A leucine in one of the helices of bacterial methylglyoxal synthase is the most distinctive residue of this site, with both its side chain and its backbone engaged by the starting binder, a nanobody.

Target sequence: MIALIAHDKKKLDLALFVQKHADFFRLVPCVATYSTGQILRDKVGIQVEQVAHGPDGGDLIIGGRIAMGQVQAVIFFRDPLTAQPHEPDVSALLRVCDVHNIPLATNLGTAEAIVDWMKEQLGQE

Starting nanobody sequence: QVQLVESGGGVVQTGDSLMLSCTVSGHISDIYAMGWFRQTPRKQREFVAAILRPGDHEIYGNSVKGRFTVSRDNAKNMVYLRMNSLKPEDTAVYFCAVMPEYKLGVKDPDDWDYWGQGTQVTVSS

Modelled complex:
């Protein structure tokens, strides 16, 4: 599955990115933190599994799925200018991506590159 | 206990059409992708076609695009390959395969978990 996560101020940016690539995101199973998933379902209309909110342990749940080999890539639009009360959970998620060699995008530029690469692996143009 | 059984192979002439079918039986549910690979002696398995559960999205290898059609019957767990305008270069053993869960490399045989025994297709000049 592909994990889709955004901090509050980045949720619109993530939704626009996913909408731009909606033909790809409809072909692959997606998982998101609760609020992020709700916006993606409502504004873009993709199917996405929602887990808990990030502050309620949603990032840890996604981290657990990465550790189980269930996640192929993570797109996580972080807000670097706002302190997050669950920052240890965010750091743990980033670490588990490194441990399992999971492609991780934390900004739009990297997300575009990763999605283009994944489209080629899936046989899309 | 998962079994894949191909049928419909045979000897045909250049320009002919042929339909392969594959039945998936055993304890397997919610299959992400079903597909076809082919192999000639001394070569690795070549991706031919796949059909994804989301939207029945079809993917084709470059050498068969426009000539072959993949389809499936989800109720019977069957996948089909209709081969039109056959060429001698299409002569190979054709393998049915199943990908239960999404992986990055749909065209990579190493990412497919279950395989049939193969059926021979021979295209005469």
């Amino acid at each position: 599955m592909i994990a889709l996560i955004a901090h509050d101020k980045k949720k619109l940016d993530l939704a626009l990115f996913v909408q731009k690539h909606a033909d790809f995101f409809r072909l692959v199973p997606c998982v998101a933190t609760y609020s992020t998933g709700q916006i993606l379902r409502d504004k873009v209309g993709i199917q996405v599994e929602q887990v808990a909110h990030g502050p309620d342990g949603g990032d840890l749940i996604i981290g657990g799925r990465i550790a189980m080999g269930q996640v192929q890539a993570v797109i996580f639009f972080r807000d670097p200018l706002t302190a997050q009360p669950h920052e240890p959970d965010v750091s743990a998620l980033l670490r588990v991506c490194d441990v399992h060699n999971i492609p991780l995008a934390t900004n739009l530029g990297t997300a575009e590159a990763i999605v283009d690469w994944m489209k080629e692996q899936l046989g899309q143009e | 206990q998962v079994q894949l059984v191909e049928s419909g192979g045979g000897v045909v002439q250049t320009g002919d059409s042929l339909m392969l079918s594959c039945t998936v039986s055993g304890h397997i549910s919610d299959i992400y992708a079903m597909g076809w690979f082919r192999q000639t002696p001394r070569k690795q398995r070549e991706f031919v076609a796949a059909i994804l559960r989301p939207g029945d999205h079809e993917i084709y290898g470059n050498s068969v695009k426009g000539r072959f059609t993949v389809s499936r019957d989800n109720a019977k767990n069957m996948v089909y390959l209709r081969m039109n305008s056959l060429k001698p270069e299409d002569t190979a053993v054709y393998f049915c395969a199943v990908m239960p869960e999404y992986k990055l490399g749909v065209k990579d045989p190493d990412d497919w978990d279950y395989w049939g025994q193969g059926t021979q297709v021979t295209v005469s000049s």

Numbering runs sequentially along each chain and follows no antibody scheme. The leucine is target L27. The site continues through the loop residues V28, P29 and Q72, the strand residue I2, and a helix bearing W117, M118 and L122. All structures, and all gains, losses and ties described here, are computed rather than measured. The starting design is the first running best.

## Trial 1: position 107

Modeling suggests that, with K to T at position 107, the binder loses affinity for the target. In CDR3, K107 only grazes target Q121 and G123, yet the threonine variant cannot be placed with confidence. Such light contact does not explain the loss.

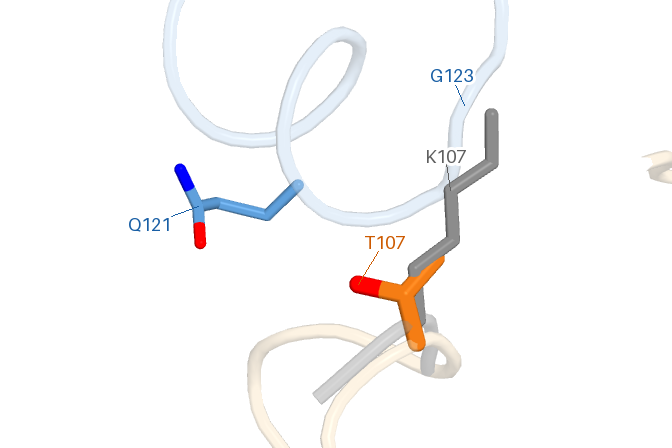
K to T at position 107 near target Q121 and G123, with the old side chain gray, the new one orange and target residues blue. Only one of the repeated predictions is pictured each time, with dashes for its possible hydrogen bonds; a bond that most other predictions lack is treated as absent in the text.

## Trial 2: position 102

Following Y to L at position 102, the complex is predicted to be less stable. The CDR3 tyrosine rests against target I2, V28, P29 and Q72, whereas the variant has no reliable binding arrangement. Leucine is hydrophobic but shorter and not flat, so it may fail to span this patch.

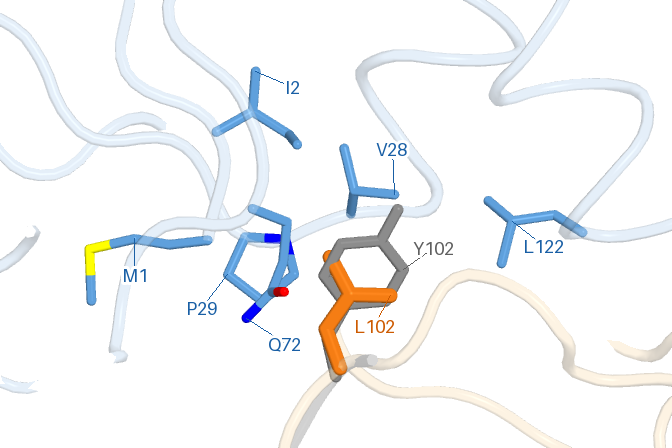
Y to L at position 102, with target I2, V28, P29 and Q72.

## Trial 3: position 107

Substituting K to Y at position 107 is expected to weaken binding. An aromatic ring replaces the lysine that brushes target Q121 and G123, and the binder's placement becomes uncertain. Threonine and tyrosine both lack lysine's charge and flexibility, either of which might matter.

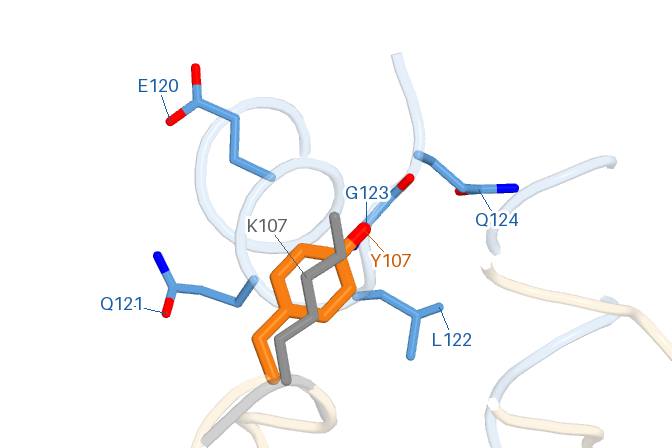
K to Y at position 107, overlaid on the earlier design's pose, with target E120 through Q124.

## Trial 4: position 102

With Y to P at position 102, the binder is predicted to be looser than the running best. No dependable pose emerges. Proline offers little reach toward target I2, V28, P29 and Q72, which the tyrosine covers, and it may also distort CDR3 by restricting the backbone.

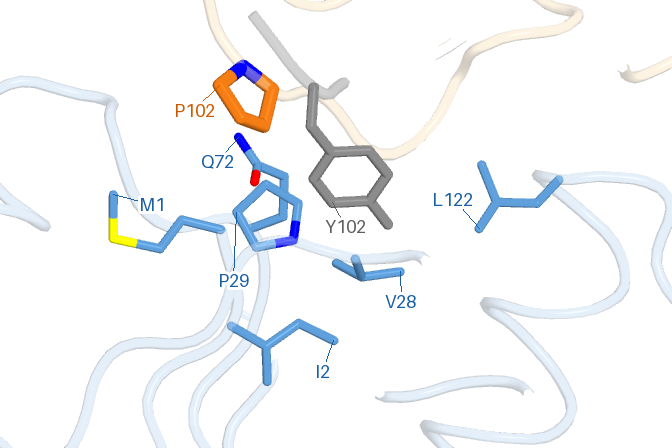
Y to P at position 102, with target I2, V28, P29 and Q72.

## Trial 5: position 102

Where Y to T at position 102 is made, computed affinity slips. The variant's contacts cannot be assigned reliably. Threonine retains a hydroxyl but little of the surface that tyrosine lays against target I2, V28 and P29, which suggests that the ring is the useful feature.

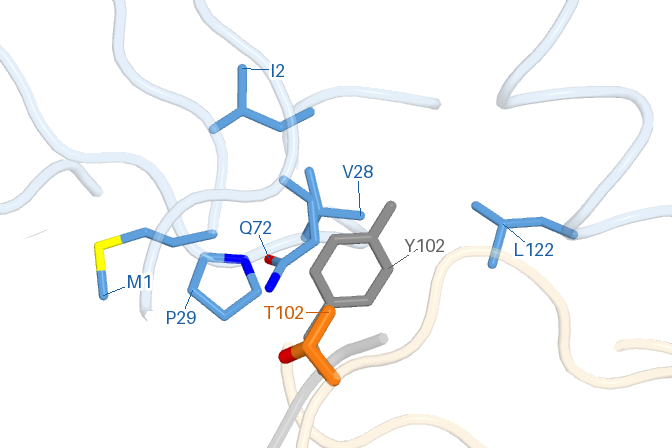
Y to T at position 102, with target I2, V28, P29 and Q72.

## Trial 6: position 57

According to the structural model, H to L at position 57 decreases binding. The CDR2 histidine leans on target L27, and the leucine variant finds no well-defined position. Pairing two leucines is chemically reasonable, so histidine's flat shape or polar nitrogens may supply something that hydrophobicity does not.

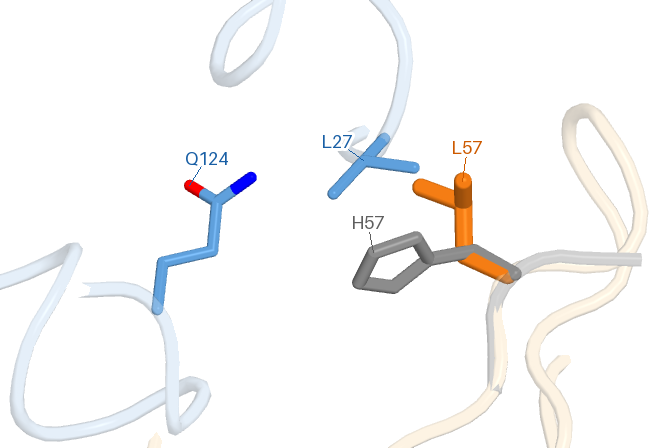
H to L at position 57, overlaid on the earlier design's pose, with target L27 and Q124.

## Trial 7: position 59

Modeling suggests that I to Q at position 59 costs the binder affinity. In CDR2, I59 makes a nonpolar contact with target L122, while the glutamine variant's pose is unresolved. An amide is probably a poor partner for a leucine side chain, which offers it no hydrogen bond.

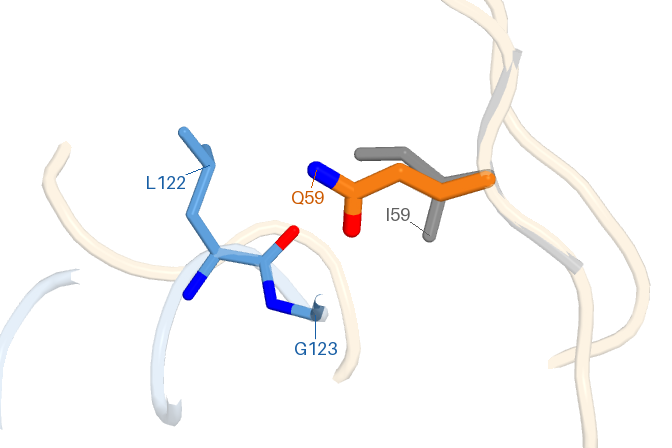
I to Q at position 59, overlaid on the earlier design's pose, with target L122 and G123.

## Trial 8: position 32

After Y to L at position 32, the modeled complex is less stable. Y32, in CDR1, hydrogen-bonds to the backbone of target L27. The variant yields no trustworthy pose, plausibly because a leucine side chain cannot form that bond.

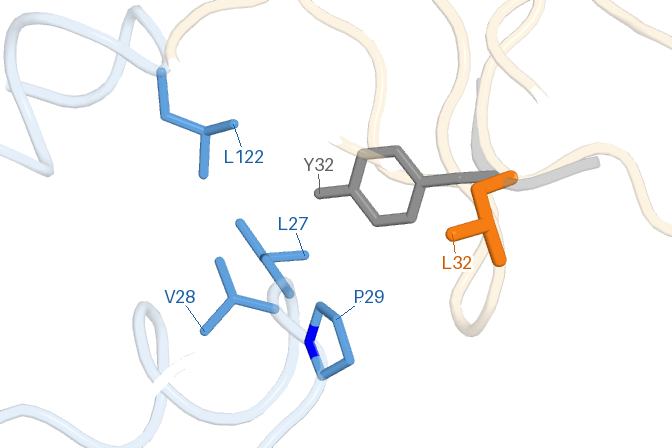
Y to L at position 32, overlaid on the earlier design's pose, with target L27, V28 and P29.

## Trial 9: position 106

Substituting V to R at position 106 is predicted to weaken binding. The CDR3 valine sits against target L122, and with arginine the binder's location is uncertain. A long, charged side chain probably fits this nonpolar contact poorly. The starting design remains the running best.

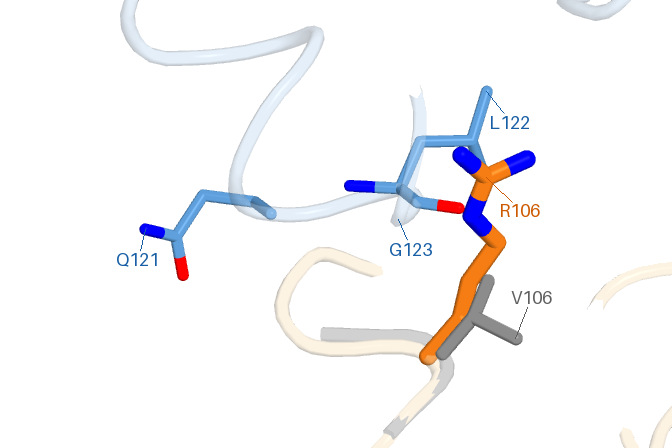
V to R at position 106, overlaid on the earlier design's pose, with target Q121, L122 and G123.

## Trial 10: position 104

With L to I at position 104, the binder is predicted to be far tighter than the running best. Both side chains at this CDR3 position nestle against target Q72, W117 and M118, so the contacts alone do not explain the gain. Isoleucine branches closer to the backbone, which may improve the fit or steady the loop. I104 is carried forward.

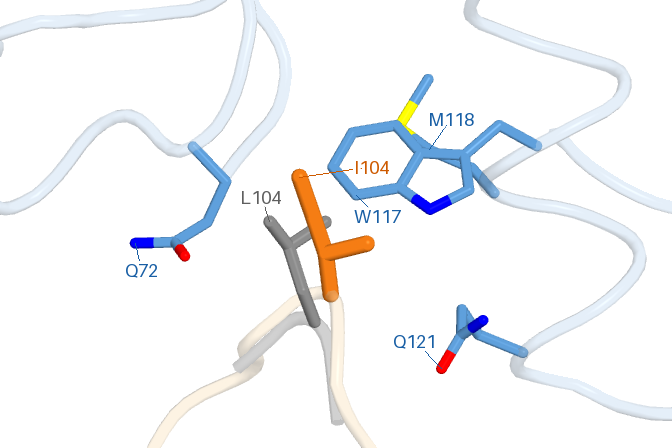
L to I at position 104, with target Q72, W117, M118 and Q121.

## Trial 11: position 54

Where P to L at position 54 is made, predicted affinity is roughly preserved. The CDR2 proline touches target L27, and leucine reaches V28 as well. Elsewhere, binder Y32 gains contact with target P29, and binder L52 with target L122. The extra nonpolar contact brings no clear benefit, and the running best keeps P54.

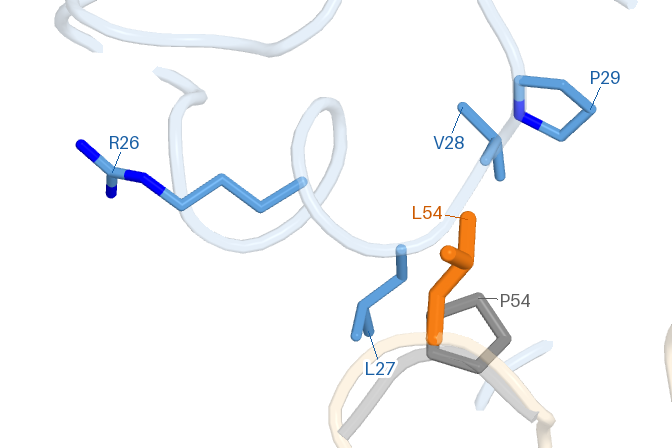
P to L at position 54, with target R26, L27, V28 and P29.

## Trial 12: position 32

According to the structural model, Y to H at position 32 greatly decreases binding. The variant cannot be positioned reliably. Histidine is aromatic and can form hydrogen bonds, but it may be too short to reach the backbone of target L27 as tyrosine does. Together with the leucine result, this suggests a need for both length and a polar tip.

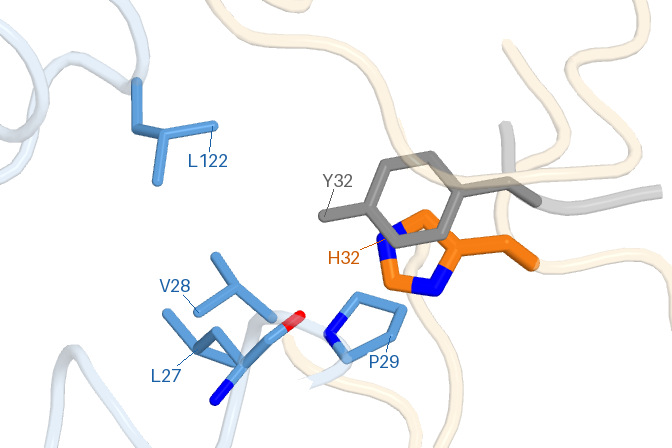
Y to H at position 32, with target L27, V28 and P29.

## Trial 13: position 55

Modeling suggests that, with G to E at position 55, the binder gains affinity. The CDR2 glycine has no consistent target contact, whereas glutamate forms a salt bridge with target R26 and lies against L27. Elsewhere, the backbone of binder I104 gains a hydrogen bond to target Q72, and binder K107 gains one to the backbone of target E120. Charge pairing is a likely cause, although these distant bonds may contribute. E55 joins I104 in the running best.

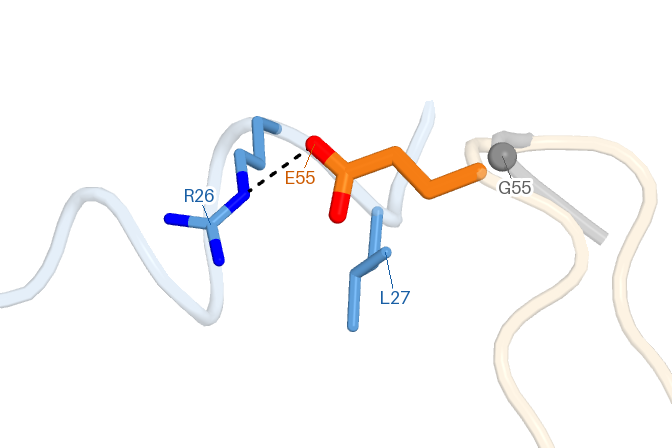
G to E at position 55, with target R26 and L27.

## Trial 14: position 54

Following P to R at position 54, the complex is predicted to be more stable. Proline contacts only target L27, but arginine extends along L27, V28 and P29 and hydrogen-bonds to the V28 backbone. The gain comes despite the loss of the bond between binder K107 and target E120.

Leucine also reaches V28, without benefit, so arginine's greater length and hydrogen bond may make the difference. The comparison is imperfect because only arginine is tested beside E55. R54 is carried forward.

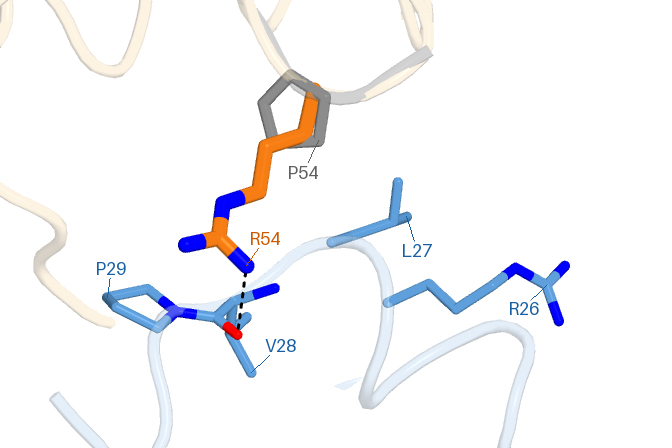
P to R at position 54, with target R26, L27, V28 and P29.

## Trial 15: position 102

Substituting Y to R at position 102 is expected to weaken binding sharply. No credible pose replaces the one in which tyrosine covers target I2, V28, P29 and Q72. Arginine has ample length but brings charge to a largely nonpolar patch. Like leucine, proline and threonine, it lacks the aromatic ring that this spot appears to prefer.

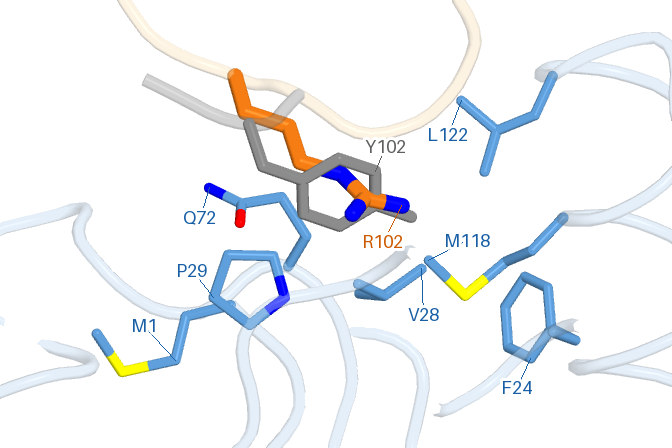
Y to R at position 102, with target F24, V28, P29, Q72 and M118.

## The final design

The overall best design, from trial 14, combines R54, E55 and I104. It is predicted to bind far better than the start, and its interface is modeled with confidence.

Final nanobody sequence: QVQLVESGGGVVQTGDSLMLSCTVSGHISDIYAMGWFRQTPRKQREFVAAILRREDHEIYGNSVKGRFTVSRDNAKNMVYLRMNSLKPEDTAVYFCAVMPEYKIGVKDPDDWDYWGQGTQVTVSS

In this complex, binder H57 also hydrogen-bonds to the backbone of target L122, and binder I104 also contacts target Q121.

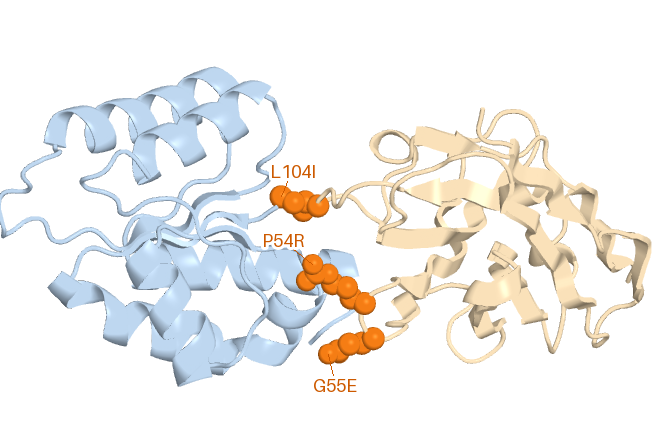
The whole final complex, with the target pale blue, the binder pale orange and side chains that differ from the start as orange spheres.

## What the target wants from a binder

The predictions favor a nonpolar core bordered by well-placed polar groups. In CDR3, they favor tyrosine at 102 across target I2, V28 and P29, isoleucine at 104 against W117 and M118, and valine at 106 against L122, which binder I59 also contacts. Around target L27, they favor tyrosine at 32 and arginine at 54 for bonds to the target backbone, glutamate at 55 opposite R26, and histidine at 57.

The predictions argue against non-aromatic residues at 102, shorter side chains at 32, and polar or charged partners for target L122 at 59 and 106. They also disfavor leucine at 57 and threonine or tyrosine in place of K107. Because these variants lack reliable poses, the reasons for avoiding them remain inferences.